# Substitutions in a minibinder against MobC

The target is the plasmid mobilization relaxosome protein MobC from Bacteroidota.

Target sequence: MPRPVKTDDDKRKLVIRLRVSSSEKSLIWQLAKSAGKTPSDFLRGLAIGAKPARSVPTLDREILLKILSELGKQGSNLNQIARELNRRQDHDEHDRDGWTGIDKKQFNHVLEHTDELRALIMEALAV

Starting binder: DKEKKMEEKLKEIEEALKELKEAVKEIKSKRKDGKSSSSISILIISAAALIAHFRNLKKLFFSR

Here is the predicted structure of the unmutated complex.
């Protein structure tokens, strides 16, 4: 692989071509103008300043992190429901009879699978 | 009536968990060889469905 030039030889002699639609071109030009740059400088700065891709694409990682966070929230919600159902189970004269009509084993199975899925996502993120 | 709806939602969540689990396994497996955009699409769709089912379960339990 060619190594980056430590001191640019002052001229950018090579060309990279990019096909764009009319709307893409307009957006790129507007963004570059807003940054006070030519489109070439704007695009080059973004590309060179971008972090290297990991072995897992950045989009995948961001999506997995969001799913992990949401599963944590839903696990907390499930625990709240379970605690409320247990509380109602202890009260004889409540309008709702705790777990009556609700499959407790299935509920706990959902909790276990949610935790299992979180662990699997953590494994996928670790590499 | 509400108990039946609760059980139906738990079943939907279980199915959605299985689908999302398979999508995550696919992404983990593909990290060796490369990437697949179809795996990402399945991940997004499965996650959206699961999250919606969880929200509906919470709404069913904590509201009328």
């Amino acid at each position: 692989m060619p190594r980056p030039v430590k001191t640019d030889d002052d001229k950018r002699k090579l060309v990279i071509r990019l096909r764009v639609s009319s709307s893409e071109k307009s957006l790129i030009w507007q963004l570059a103008k807003s940054a006070g740059k030519t489109p070439s400088d704007f695009l080059r700065g973004l590309a060179i300043g971008a972090k290297p891709a990991r072995s897992v694409p950045t989009l995948d990682r961001e999506i997995l992190l969001k799913i992990l966070s949401e599963l944590g929230k839903q696990g907390s919600n499930l625990n709240q429901i379970a605690r409320e159902l247990n509380r109602r189970q202890d009260h004889d004269e409540h309008d709702r009879d705790g777990w009556t009509g609700i499959d407790k084993k299935q509920f706990n199975h959902v909790l276990e699978h949610t935790d299992e899925l979180r662990a699997l996502i953590m494994e996928a993120l670790a590499v | 009536d509400k108990e039946k709806k609760m059980e139906e939602k738990l079943k939907e969540i279980e199915e959605a968990l299985k689908e999302l689990k398979e999508a995550v396994k696919e992404i983990k497996s593909k990290r060796k060889d490369g990437k697949s955009s179809s795996s990402i699409s399945i991940l997004i769709i499965s996650a959206a469905a699961l999250i919606a089912h969880f929200r509906n379960l919470k709404k069913l339990f904590f509201s009328r």

All structures and binding outcomes here come from computation, not experiment.

## E3M and I51V

In the starting binder, E3 touches target G101 and I51 touches target E70. What do E3M and I51V do?

Prediction: The variant is predicted to bind worse, so the start remains the best design so far. M3 adds target I102 and V51 keeps its contact, but binder E14 loses a hydrogen bond to target H113, a possible cause.

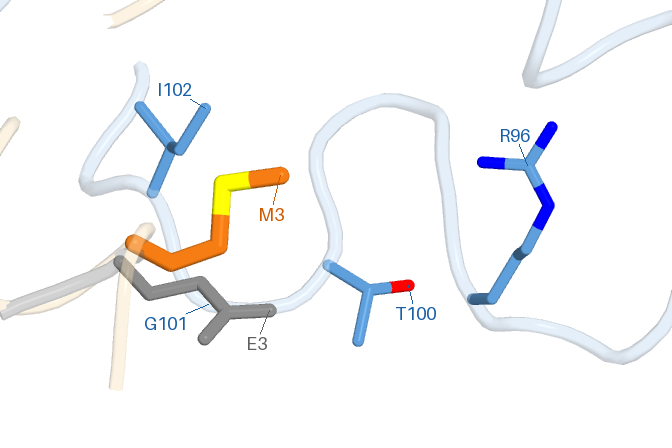
E3M near target G101 and I102, with the old side chain gray, the new orange and target residues blue. Dashes in these pictures mark polar contacts in a single prediction; the discussion ignores those that don't recur across predictions.

## A47V, I51Y and F54H

Along the binder's second helix, A47 meets target I67, I51 meets E70, and F54 meets Q74 and L78. How do A47V, I51Y and F54H fare?

Prediction: This variant is predicted to bind far worse, with no reliable placement on MobC. Crowding or a lost hydrophobic contact could be responsible.

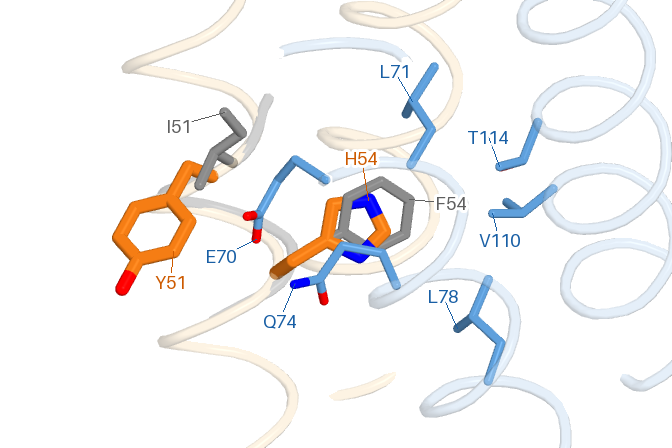
F54H and I51Y overlaid on the earlier pose, near target E70, Q74 and L78.

## F54Y and F61I

Binder F54 touches target Q74 and L78, while F61 spans target I81, E84, L85 and R88. What follows from F54Y and F61I?

Prediction: The variant is predicted to bind about the same and is not kept. Y54's hydroxyl adds a hydrogen bond to target T114, perhaps offsetting I61 reaching only I81.

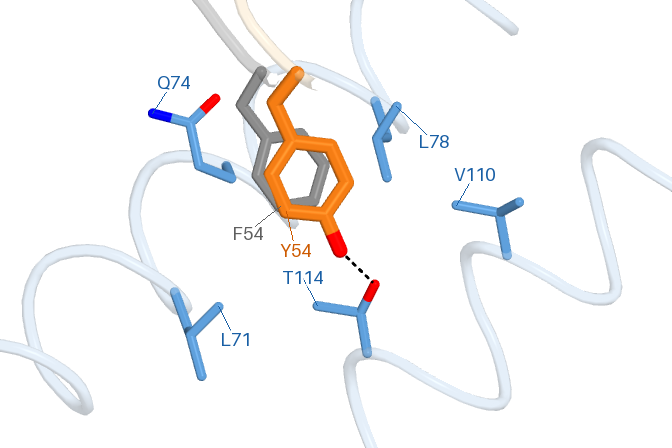
F54Y beside target Q74, L78 and T114.

## E14H and F54T

Binder E14 hydrogen-bonds to target H109 and H113, and F54 rests against target Q74 and L78. What about E14H with F54T?

Prediction: Far worse binding is predicted. H14 touches H113 without either hydrogen bond. T54 keeps both neighbors but probably fills less space than a ring.

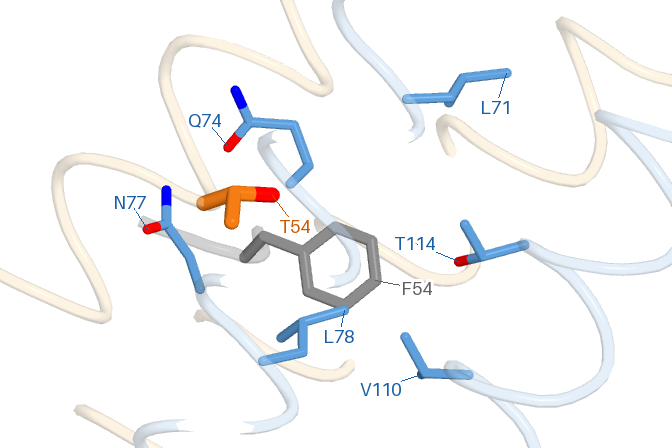
F54T near target Q74 and L78.

## I40L, F54N and K58R

Binder I40 contacts target D60, F54 contacts Q74 and L78, and K58 contacts N77. What happens with I40L, F54N and K58R?

Prediction: The result is predicted to bind worse. L40 shifts to target L59 and I63, while N54 and R58 both hydrogen-bond to N77. New polar bonds may not repay the lost L78 contact.

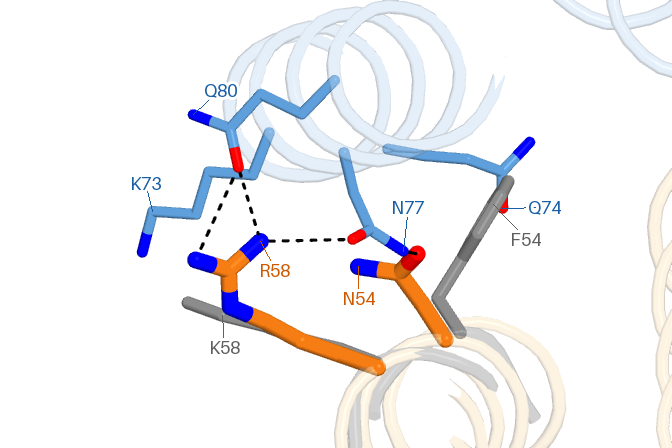
F54N and K58R near target Q74, N77 and Q80.

## E3L and L50N

Binder E3 lies against target G101, and L50 grazes target L71 and L117. Do E3L and L50N matter?

Prediction: The variant is predicted to bind far worse, and no dependable complex emerges. Asparagine may be costly among leucines, though its effect is not isolated.

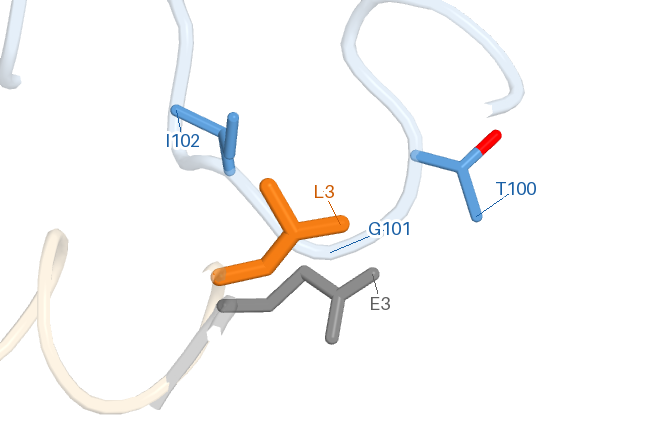
E3L overlaid on the earlier pose, near target G101 and I102.

## E3I and F54A

With binder E3 on target G101 and F54 on target Q74 and L78, how do E3I and F54A compare?

Prediction: Modelled binding is far worse. I3 keeps G101, but A54 no longer reaches L78, probably leaving a hollow. Binder E14 also loses its bond to target H113.

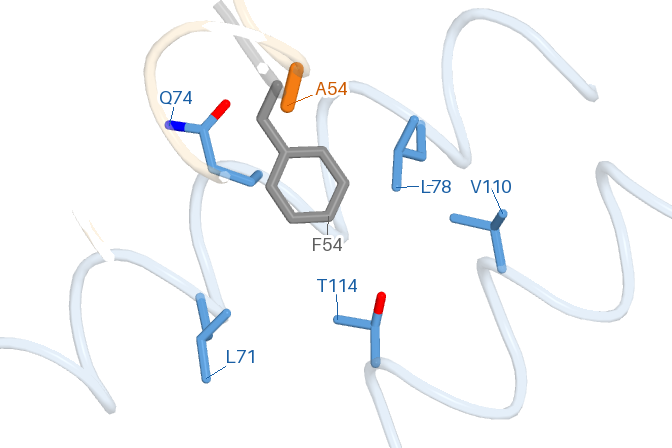
F54A near target Q74 and L78.

## R31K and F61V

Binder R31 touches target V56 and V127 and hydrogen-bonds to A124's backbone; binder F61 covers target I81, E84, L85 and R88. What do R31K and F61V change?

Prediction: This variant is predicted to bind worse. K31 retains only the hydrogen bond, while V61 touches I81 and makes a backbone hydrogen bond to R88. Reduced packing may explain the decline.

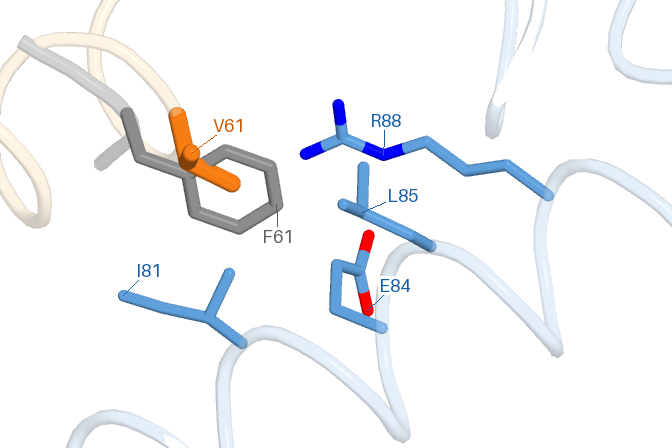
F61V near target I81 and R88.

## L10R, E14D and L17I

On the binder's first helix, L10, E14 and L17 together contact target Q106, F107, H109, V110 and H113. What comes of L10R, E14D and L17I?

Prediction: Binding is predicted to be far worse, and the pose is uncertain. A charge beside F107 or aspartate's shorter reach could contribute.

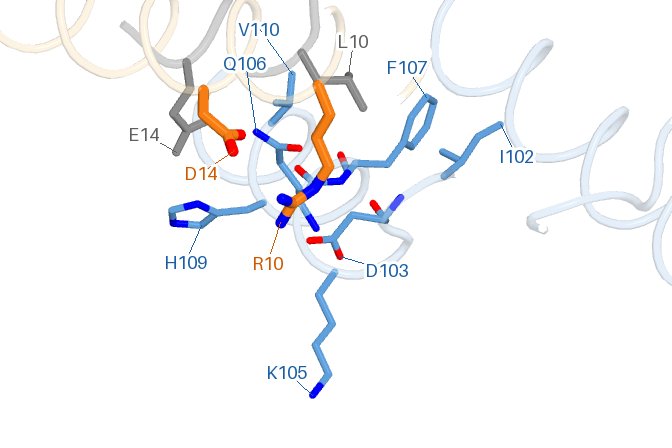
L10R and E14D overlaid on the earlier pose, near target F107, H109 and V110.

## I51A and F62D

Binder I51 leans on target E70, and F62 on target I81. How does the design respond to I51A and F62D?

Prediction: It is predicted to bind far worse. A51 still touches E70, but D62 has no lasting target contact, plausibly because a carboxylate suits hydrophobic I81 poorly.

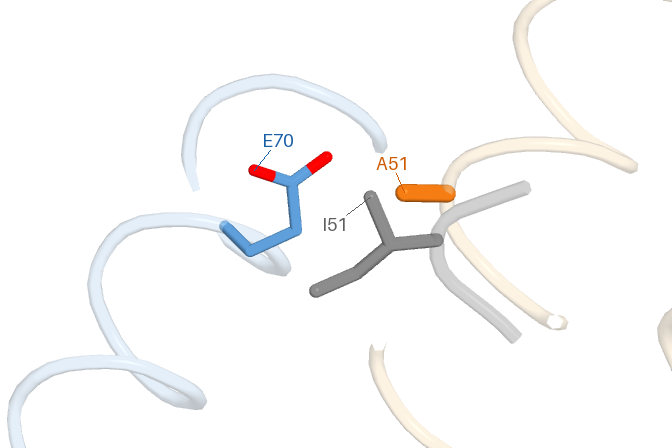
I51A beside target E70.

## L50F and F54L

Binder L50 skims target L71 and L117, while F54 meets target Q74 and L78. What if L50F and F54L exchange their side chains?

Prediction: The variant is predicted to bind far worse, without a trustworthy pose. Both positions stay hydrophobic, suggesting that shape matters too.

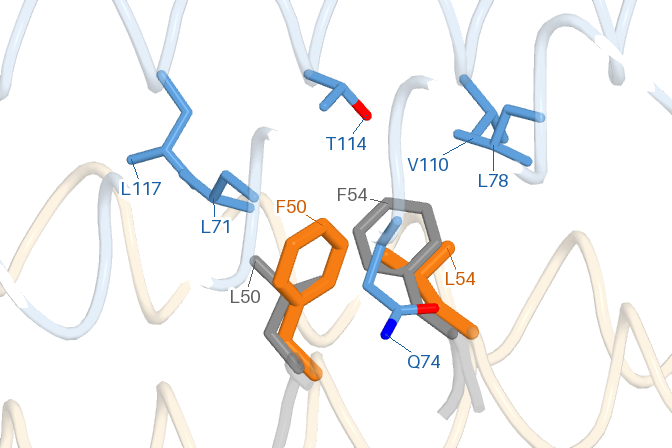
F54L and L50F with target L71, L78 and L117.

## I40Q and F54Y

Binder I40 touches target D60, and F54 touches target Q74 and L78. Where do I40Q and F54Y lead?

Prediction: Worse binding is expected, despite hydrogen bonds from Q40 to D60 and Y54 to target T114. Binder E14 loses its bond to target H113, which may outweigh them.

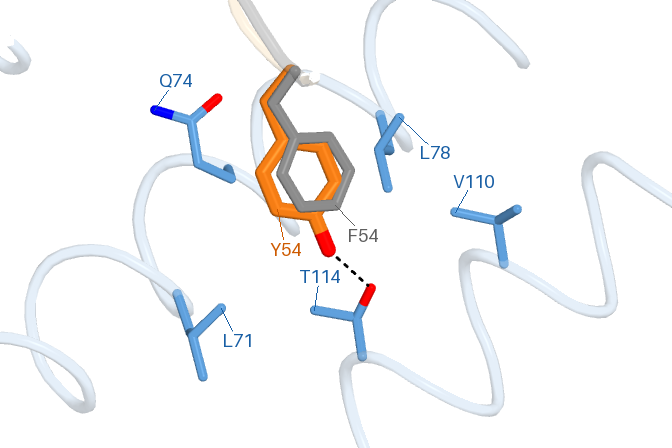
F54Y near target L78 and T114.

## E3M and I51H

Binder E3 sits against target G101, and I51 against target E70. What is the effect of E3M with I51H?

Prediction: This variant is predicted to bind worse. M3 adds target I102 and H51 hydrogen-bonds to E70, so the contacts do not explain the decline.

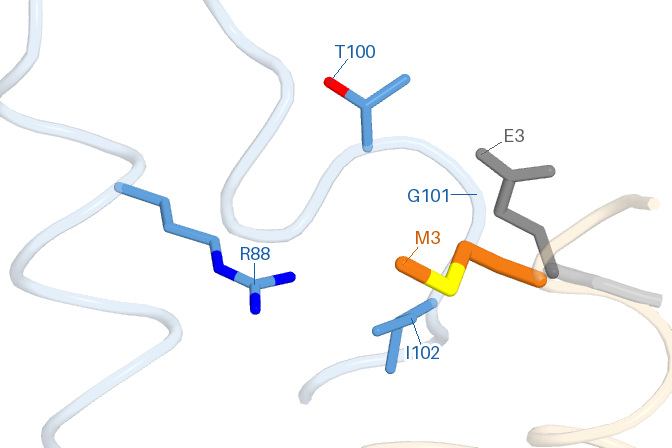
E3M near target G101 and I102.

## E7K, S41K and F61V

Binder E7 brushes the target around D103, S41 has no stable target partner, and F61 covers target I81, E84, L85 and R88. How do E7K, S41K and F61V fare?

Prediction: Together they are predicted to worsen binding. Neither lysine gains a firm contact, V61 packs against I81 alone, and binder E14 loses its bond to target H113. Either loss could contribute.

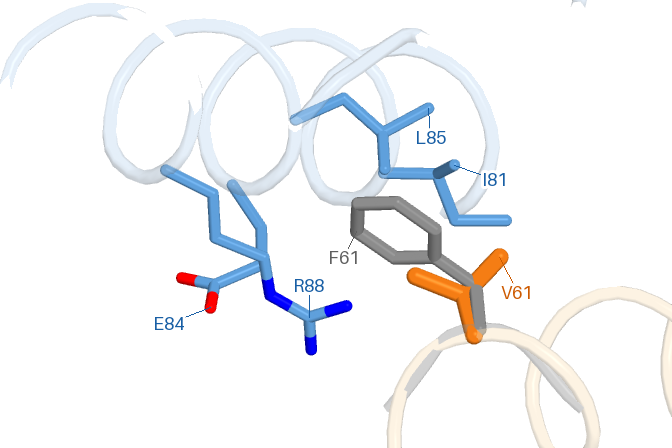
F61V near target I81, L85 and R88.

## D33S and I51L

Binder D33 makes no persistent target contact, while I51 touches target E70. What do D33S and I51L bring?

Prediction: The variant is predicted to bind better and becomes the best design so far, carrying both substitutions forward. S33 remains off the interface and L51 still touches E70, leaving the gain unexplained by contacts.

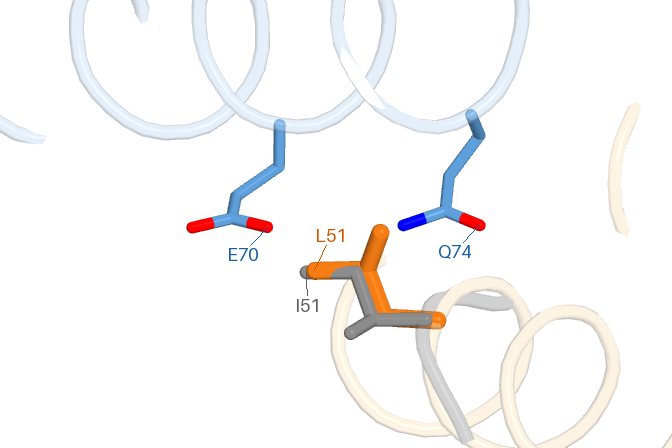
I51L beside target E70 and Q74.

## L43A and R64N

Binder L43 nestles against target I63, L64 and I67, while binder R64 has no regular target partner. What happens with L43A and R64N?

Prediction: The variant is predicted to bind about as well as the best design so far and is not kept. A43 only grazes I67 and N64 gains no partner, suggesting that leucine's packing is dispensable here.

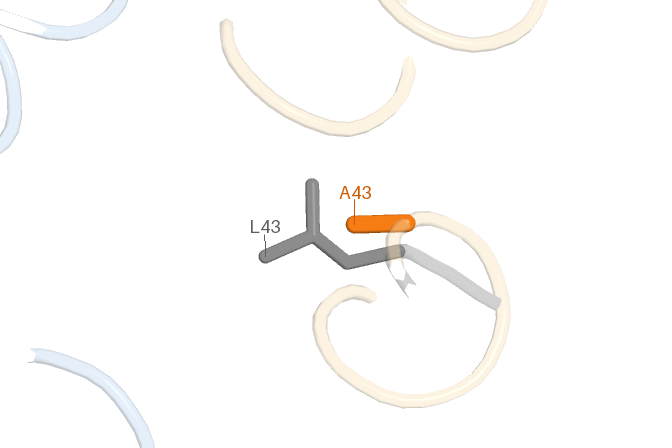
L43A, with no target residue close enough to draw.

## E3R, L10E and L20K

Binder E3 contacts target G101, L10 contacts Q106 and F107, and L20 contacts L117. What about E3R, L10E and L20K?

Prediction: Far worse binding is predicted, with no reliable complex. Placing charges against hydrophobic F107 and L117 is a likely cause.

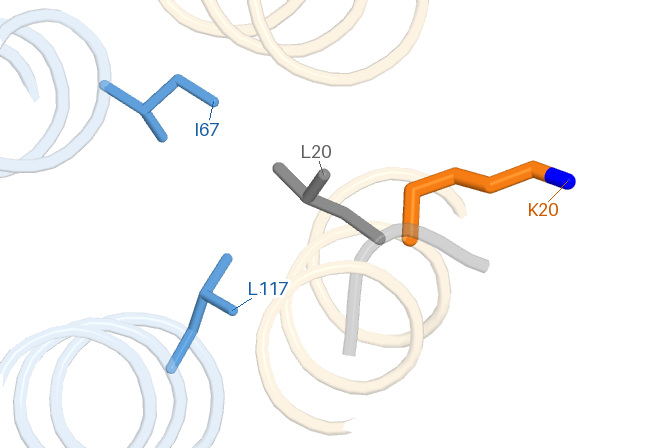
L20K overlaid on the earlier pose, near target I67 and L117.

## K11D, L57F and F61V

Binder K11 scarcely reaches target Q106, L57 touches target I81, and F61 spans target I81, E84, L85 and R88. How do K11D, L57F and F61V compare?

Prediction: This variant is predicted to bind better, and all three substitutions are kept. D11 hydrogen-bonds to Q106, F57 bridges target I81 and F107, and V61 retains only I81. The new bond and aromatic packing may outweigh valine's smaller footprint, though no substitution is tested alone.

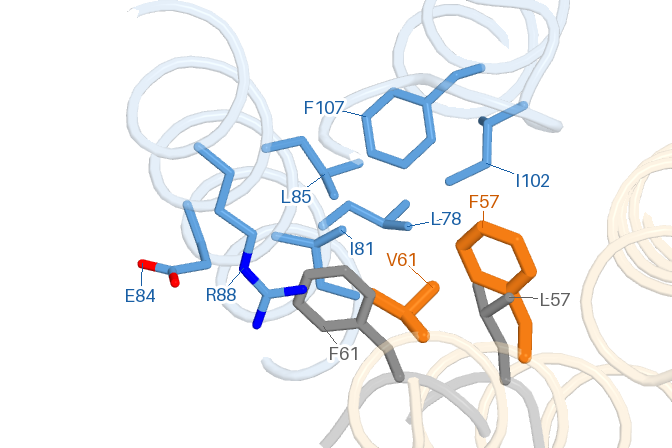
F61V and L57F near target I81, L85 and F107.

## M6I, R31K and S36L

Binder M6 touches target I102, and S36 lies in a loop off the interface. Binder R31 forms a salt bridge with target D60 near like-charged R61, and contacts target A124 and V127. What do M6I, R31K and S36L do?

Prediction: The variant is predicted to bind far worse, has no dependable pose and is discarded. Lysine may not reproduce arginine's network, but the other substitutions could also be responsible.

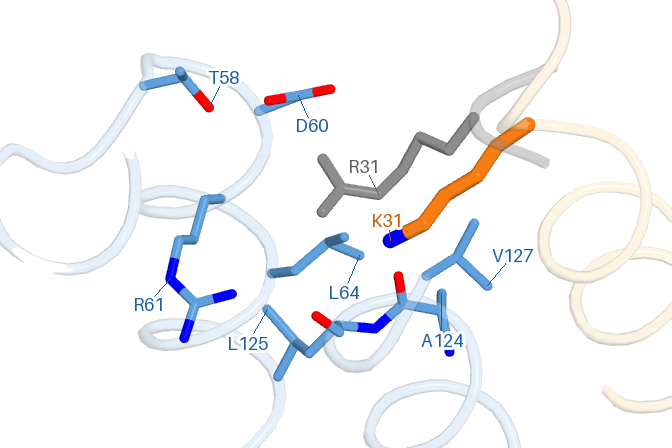
R31K overlaid on the earlier pose, near target D60, A124 and V127.

## What MobC wants from a binder

The overall best design carries K11D, D33S, I51L, L57F and F61V. It is predicted to bind far better than the start, with a confidently modelled interface.

Final binder: DKEKKMEEKLDEIEEALKELKEAVKEIKSKRKSGKSSSSISILIISAAALLAHFRNFKKLVFSR

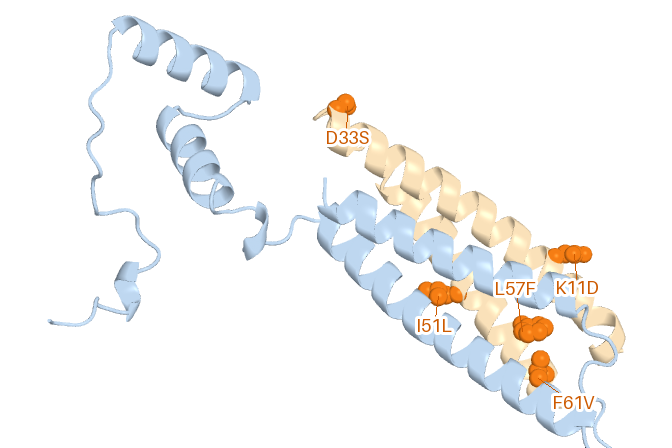
The final complex, with MobC pale blue, the binder pale orange and substituted side chains as orange spheres.

On the binder's first helix, the predictions favor hydrophobic L10, L17, L20 and V24 along target Q106, V110, L117 and L120. Polar contacts flank them: binder D11 and E14 hydrogen-bond to target Q106 and H113, while binder K21, K28 and R31 form salt bridges with target E116, E123 and D60.

On the second helix, they favor leucine at 51 beside target E70 and aromatic rings at 54, 57 and 62 against target L78, F107 and I81. Binder positions 43 and 61 can accept smaller side chains in some combinations.

Because substitutions come in groups, individual preferences remain inferences. The predictions favor avoiding charges at binder positions 10, 20 and 62, small side chains at 54, lysine at 31, and trading hydrophobic packing for hydrogen bonds.